The target is a glycosyltransferase 2-like domain-containing protein from Bacteroidota, possibly a single domain of it, with the sequence: MNVSLILPCYNPPQDWERNVYTNYVAFCDRINDKAELIMVIDGVSESITGEQLIYLQQNIPLLKLIQYAENRGKGYALRQGVAAATGNIILYTDIDFPYTIESMYAVYNDLKNDFHDVAIGVKNESYYTHIPPVRKAISQALRAMIKTFLSLPVTDTQCGLKGFKQTVKPLFLKTTIDRYLFDLEFVRNCYGSRHHTIHPIPVALNEQVHFRKMNYRILLPELLNFAMLLTKKPNE

The starting design is a minibinder of 75 residues: MPLDGVRVTSPSARVLLEAARELLKELRKRDVLIFFYPNENYYLAQIRAVDSGSSPEFLERAKRRFEELIRELER

The site centres on a target strand running from Leu63 to Tyr68, whose backbone pairs with the binder's second strand at binder Ile34 and Phe36. Beside it lie a helical face (target Gly50, Leu53, Ile54 and Gln57) and loops bearing target Val44, Ile48, Ala69 and Glu70, all facing the binder's first helix and the loop after it. Target Arg72, Tyr76 and Gln80 extend the site on the strand's other side. All structures and outcomes here are computed predictions, and none has been tested by experiment.

The first mutant, Glu74Ala, makes the modelled interaction stronger and becomes the running best. This position in the binder's second helix has no steady target contact with either side chain. Alanine suits helices and removes a charge, so the benefit may be indirect, but the contacts do not explain it.

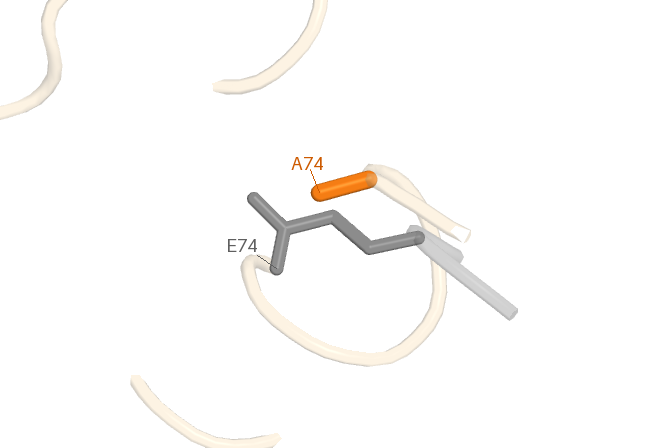
Glu74Ala, with no target residue near enough to draw; close-ups show the old side chain in gray, the new in orange and target residues in blue. These views use one predicted model apiece and draw its polar contacts as dashes; the description keeps to bonds found in a majority of the models.

Arg14Tyr is expected to hurt and is not kept. In the binder's first helix, arginine lies against target Ile54; tyrosine preserves this contact and adds target Gly50. However, binder Ala13 and Phe36 lose target Gln57, and binder Arg21 loses target Thr49. The rigid ring may shift the helix, and it cannot offer a positive charge to nearby target Glu51.

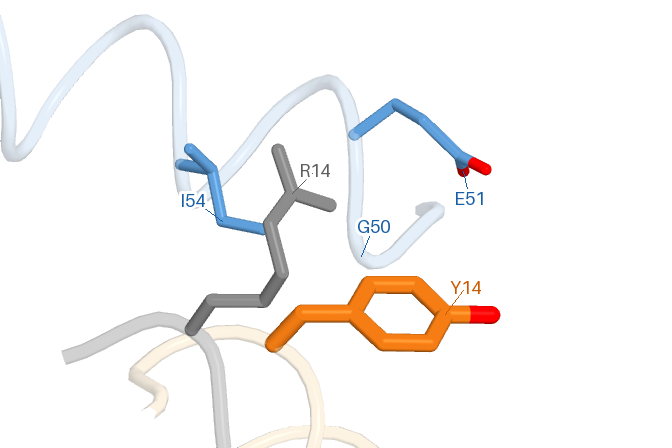
Arg14Tyr with target Gly50, Glu51 and Ile54.

Phe36Gln leaves the modelled interaction about the same, so the running best stands. Glutamine gives up the ring's packing on target Gln57 and Leu65 but retains the backbone hydrogen bond to Leu65. Binder Ala13 and Tyr43 also lose contacts with target Gln57, while binder Leu33 gains target Ile66. The aromatic ring appears dispensable as long as the strands stay paired.

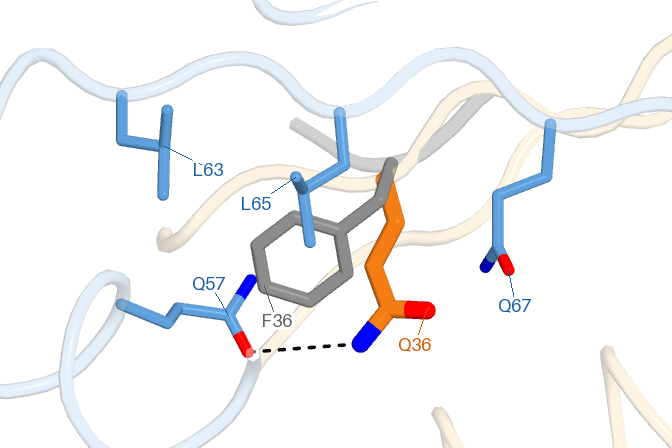
Phe36Gln with target Gln57, Leu63, Leu65 and Gln67.

Phe36Val with Val50Met is expected to help, and both enter the running best. Valine likewise gives up the ring's packing and keeps the backbone bond to target Leu65. In a binder loop, the old Val50 only grazes target Tyr76, and methionine grazes target Gln80 as well. Valine's preference for strands or methionine's reach could contribute, but neither mutation is tested alone.

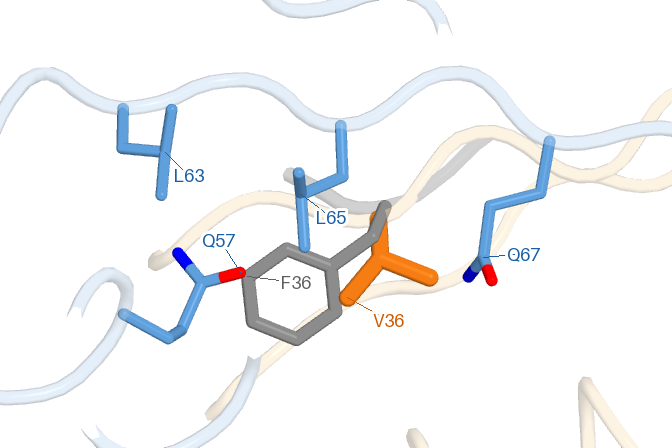
Phe36Val with target Gln57, Leu63, Leu65 and Gln67.

With Lys29Gly the modelled interaction gets weaker, and the mutation is dropped. Lysine in this binder loop has no steady target contact, whereas glycine forms a backbone hydrogen bond to target Glu70. Other contacts appear too, but the salt bridge from binder Arg14 to target Glu51 is lost. That loss, or a more flexible loop, may outweigh the gains.

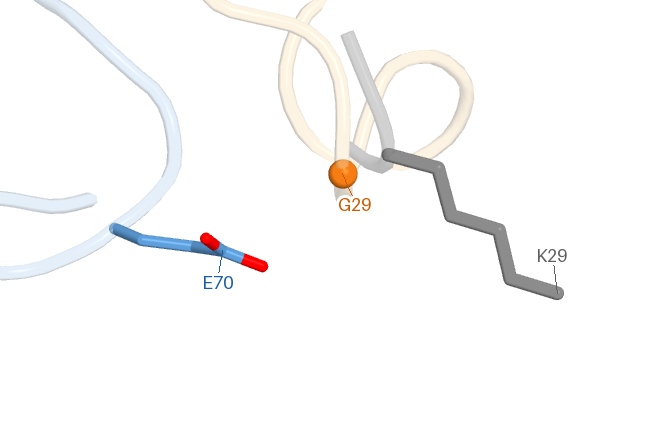
Lys29Gly with target Glu70.

Leu24Val is expected to hurt considerably and is discarded. Leucine projects from the binder's first helix onto target Val44, Gln67 and Tyr68. Valine holds the latter two and adds target Ala69, but no longer reaches Val44, which binder Lys25 contacts instead. Shorter and less favorable in a helix, it probably fits this niche less well.

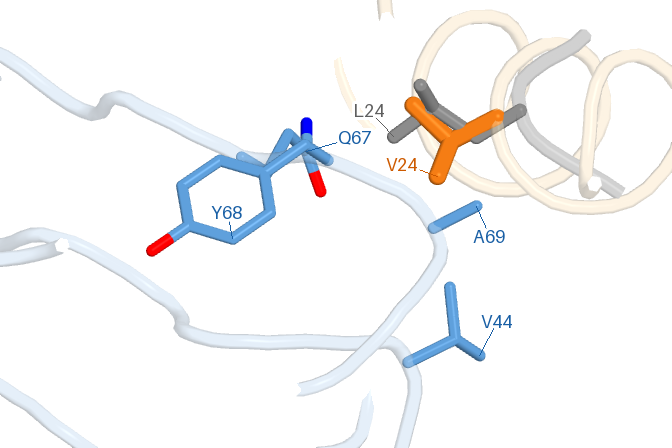
Leu24Val with target Val44, Gln67, Tyr68 and Ala69.

Combining Leu24His and Arg28Tyr makes the modelled interaction much weaker, and neither is retained. Histidine rests on target Tyr68 and Ala69, losing Val44 and Gln67, while the tyrosine in the following binder loop only brushes target Glu70. Further along the helix, binder Leu17 loses target Ile54 and binder Arg14 loses its salt bridge. A polar ring in the niche and a missing positive charge beside the glutamate are both plausible costs.

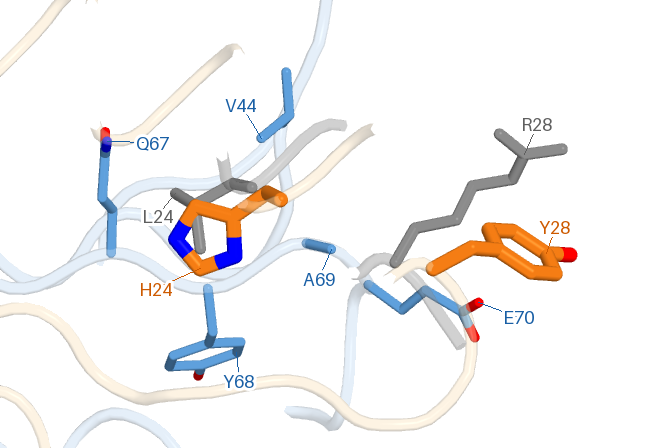
Leu24His and Arg28Tyr with target Val44, Gln67, Tyr68, Ala69 and Glu70.

Arg21Met weakens the modelled interaction and is set aside. Arginine reaches from the binder's first helix to donate a hydrogen bond to the backbone of target Ile48. Methionine instead packs against target Thr49, Gly50 and Leu53, and binder Arg14 loses its salt bridge. In this design, the added packing seems not to repay the lost polar contacts.

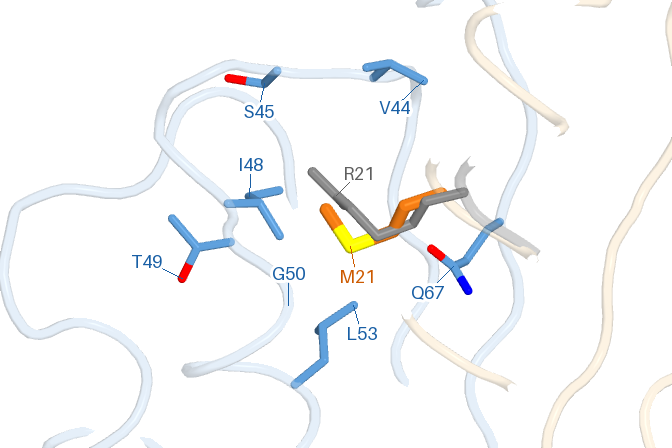
Arg21Met with target Val44, Ser45, Ile48, Thr49, Gly50, Leu53 and Gln67.

Ile34Val is expected to hurt badly, so isoleucine stays. Both residues make the same backbone hydrogen bond from the binder's second strand to target Gln67, and no contact is lost elsewhere. The contacts therefore leave the result unexplained. The missing methyl group may matter for packing within the binder.

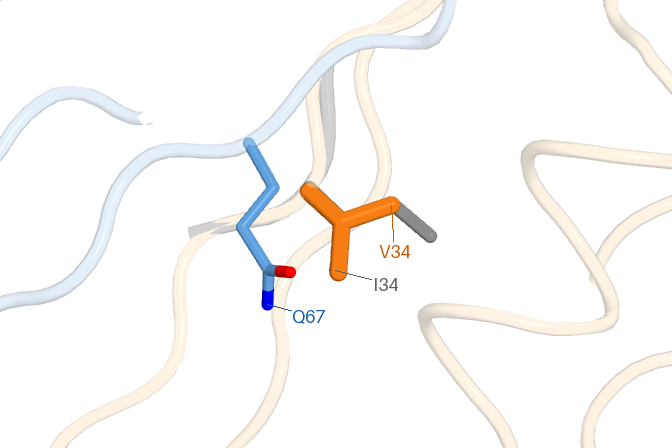
Ile34Val with target Gln67.

Val32Phe gives a weaker modelled interaction and is not adopted. On the binder's second strand, valine lightly touches target Gln67, Tyr68 and Ala69, while phenylalanine skims only Tyr68. Although binder Met50 gains packing on target Tyr68 and Arg72, the ring finds no firm contact and may be hard to accommodate.

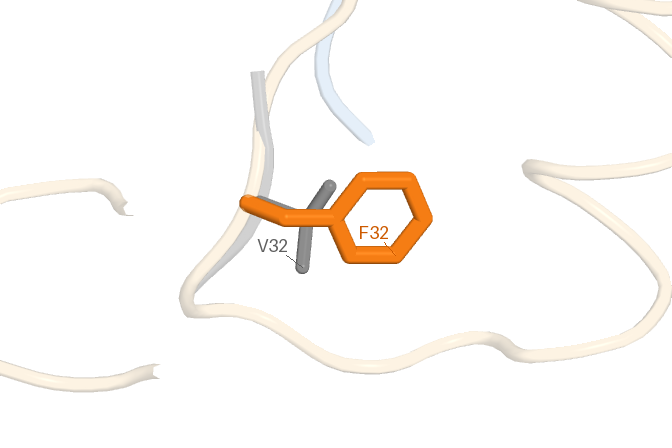
Val32Phe, with no target residue near enough to draw.

Leu24Arg is expected to hurt greatly, and the running best is unchanged. Arginine forms a hydrogen bond to target Gln67 and packs on Gln67, Tyr68 and Ala69, but loses Val44. Binder Asp31 gains contacts with target Tyr68 and Ala69 while giving up its salt bridge to target Arg72. A long, charged side chain apparently cannot replace leucine's compact hydrophobic fit.

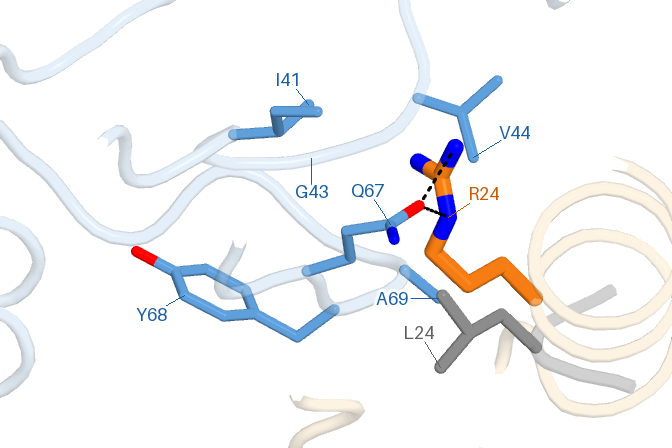
Leu24Arg with target Ile41, Gly43, Val44, Gln67, Tyr68 and Ala69.

Under Arg21Leu with Ile34Leu, the modelled interaction gets far weaker, and both are dropped. Binder Leu21 trades the hydrogen bond to target Ile48 for packing on target Leu53, and binder Arg14 loses its salt bridge. Binder Leu34 keeps the backbone bond to target Gln67 and adds packing there. Either could be responsible, as each position has already proved sensitive alone.

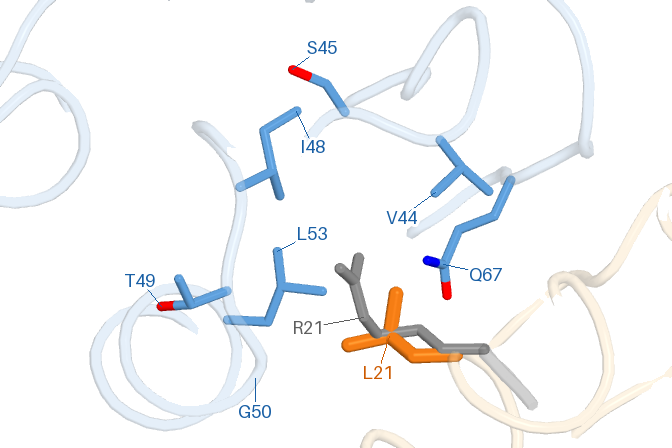
Arg21Leu with target Val44, Ser45, Ile48, Thr49, Gly50, Leu53 and Gln67.

Arg14Leu together with Tyr43Ser is expected to hurt substantially and is not carried forward. Leucine packs on target Gly50 and Ile54 but cannot form arginine's salt bridge to target Glu51. On the binder's third strand, serine loses tyrosine's packing against target Gln57. Both sacrifice a contact with the same target helix, and their shares of the cost cannot be separated.

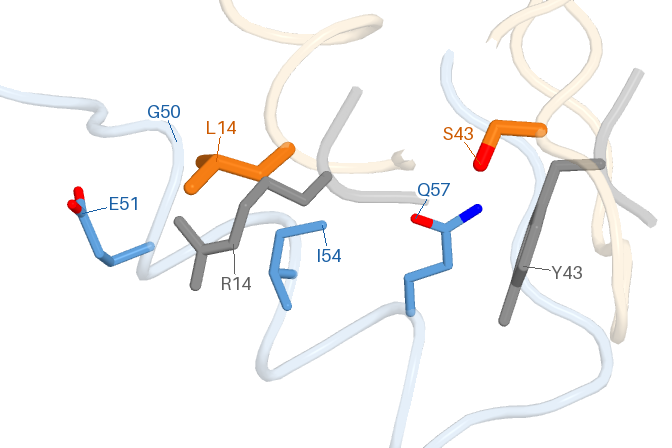
Arg14Leu and Tyr43Ser with target Gly50, Glu51, Ile54 and Gln57.

Arg28Tyr paired with Leu33Thr sharply weakens the modelled interaction, and the pair is discarded. Tyrosine packs on target Glu70, which arginine only grazed, but brings no complementary charge. On the binder's second strand, leucine packs on target Ile66, Tyr68 and Gln80, whereas the smaller, more polar threonine makes only glancing contact. Losing this hydrophobic cover is a likely cost, though neither mutation is isolated.

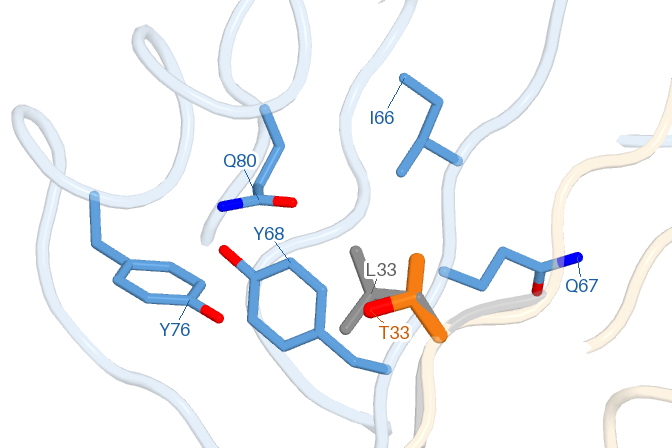
Leu33Thr with target Ile66, Gln67, Tyr68, Tyr76 and Gln80.

With Leu24Phe the modelled interaction gets much weaker, and leucine is retained. Phenylalanine keeps target Val44, Gln67 and Tyr68 and adds Ala69, yet binder Asp31 loses its salt bridge to target Arg72. Hydrophobicity and contact with Val44 thus seem insufficient. Taken with the other replacements here, this suggests that the niche selects for leucine's size and shape.

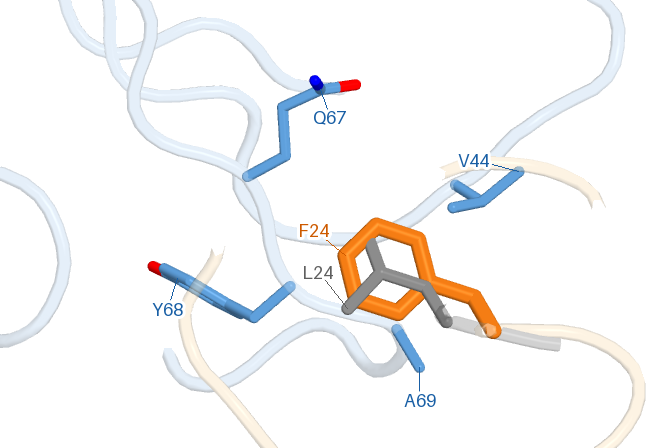
Leu24Phe with target Val44, Gln67, Tyr68 and Ala69.

Ala20Asn is expected to hurt and is left out. Alanine in the binder's first helix scarcely touches target Gln67, while asparagine forms a hydrogen bond to it. Binder Arg14 loses its salt bridge to target Glu51, although binder Glu18 also moves away from that like charge. Asparagine's poor helix propensity and the cost of shedding water may exceed the value of its new bond.

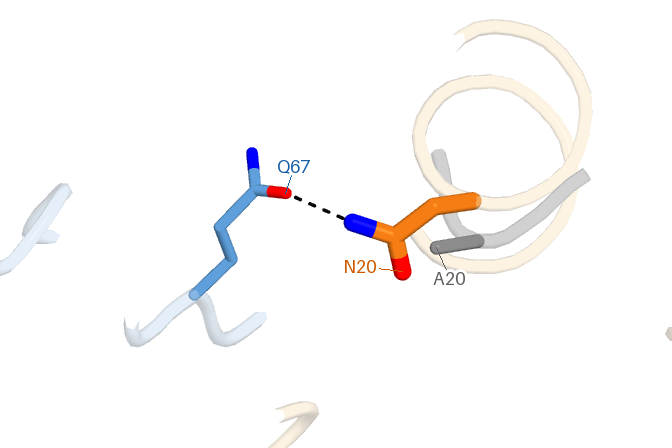
Ala20Asn with target Gln67.

Ala13Leu with Pro38Lys strengthens the modelled interaction, and both join the running best. In the binder's first helix, leucine keeps alanine's contact with target Gln57 and extends to hydrophobic target Ile54. Lysine, like the proline it replaces in the second strand, only skims target Pro61 and Leu63. Binder Met1, Arg21 and Asp31 gain contacts with target Lys64, Ser45 and Tyr76 respectively, and binder Glu18 no longer sits close to target Glu51. Better helix packing and a more regular strand are both plausible, and neither mutation can be credited alone.

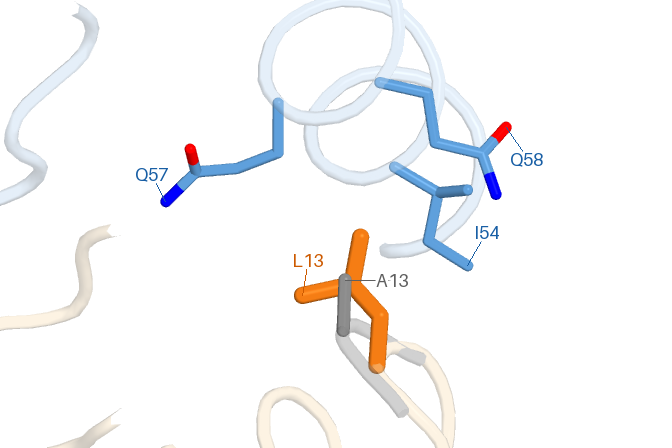
Ala13Leu with target Ile54, Gln57 and Gln58.

Arg21Met with Phe35Leu makes no appreciable difference to the modelled interaction, and the running best stands. Methionine exchanges hydrogen bonds to the backbone of target Ser45 and Ile48 for packing on target Gly50. On the binder's second strand, leucine keeps phenylalanine's contact with target Ile66 and adds target Lys64. Since Arg21Met alone was unfavorable earlier, either Phe35Leu compensates or the updated design tolerates methionine better.

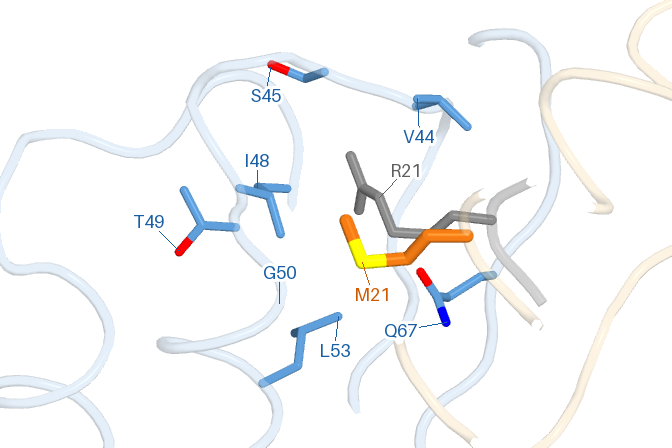
Arg21Met with target Val44, Ser45, Ile48, Thr49, Gly50, Leu53 and Gln67.

The best design overall carries Ala13Leu, Phe36Val, Pro38Lys, Val50Met and Glu74Ala. Its interface is confidently predicted, and its modelled interaction is far stronger than that of the start. Its sequence is: MPLDGVRVTSPSLRVLLEAARELLKELRKRDVLIFVYKNENYYLAQIRAMDSGSSPEFLERAKRRFEELIRELAR

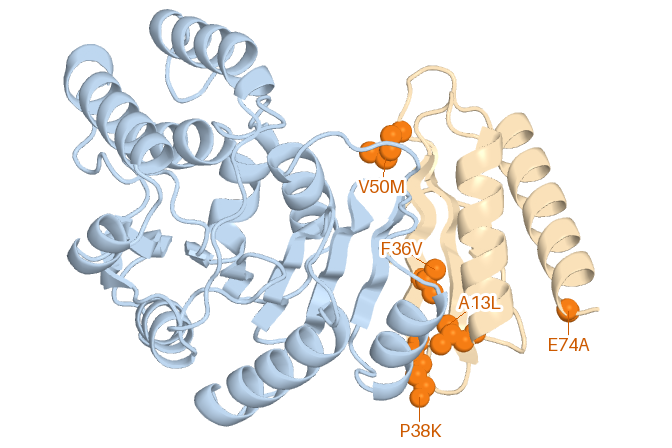
The final complex, with the target in pale blue, the binder in pale orange and side chains that differ from the start as orange spheres.

Against this target, the predictions favor a binder strand paired through positions 34 and 36 with the backbone of target Gln67 and Leu65, flanked by well-fitted hydrophobic side chains. Binder position 34 prefers isoleucine, while 36 needs no aromatic ring. Binder Leu33 covers target Ile66, Tyr68 and Gln80, and a hydrophobic residue at 35 also rests on Ile66. On the binder helix, Leu24 is the clearest preference, fitting among target Val44, Gln67, Tyr68 and Ala69. Binder Leu13 and Leu17 cover the helical face around target Ile54, with binder Tyr43 against target Gln57.

Around this core, the models favor keeping binder Asp31 opposite target Arg72, binder Arg28 opposite target Glu70, and binder Arg14 on target Ile54, although its salt bridge to Glu51 comes and goes and is absent from the final model. Binder Arg21 suits the exposed backbone of target Ser45 and Ile48, but is not always indispensable. The predictions discourage smaller, bulkier or polar residues at binder position 24, as well as asparagine at 20, glycine at 29 and phenylalanine at 32. An added contact is not in itself expected to help, particularly when it comes at the expense of an existing fit or charge pair.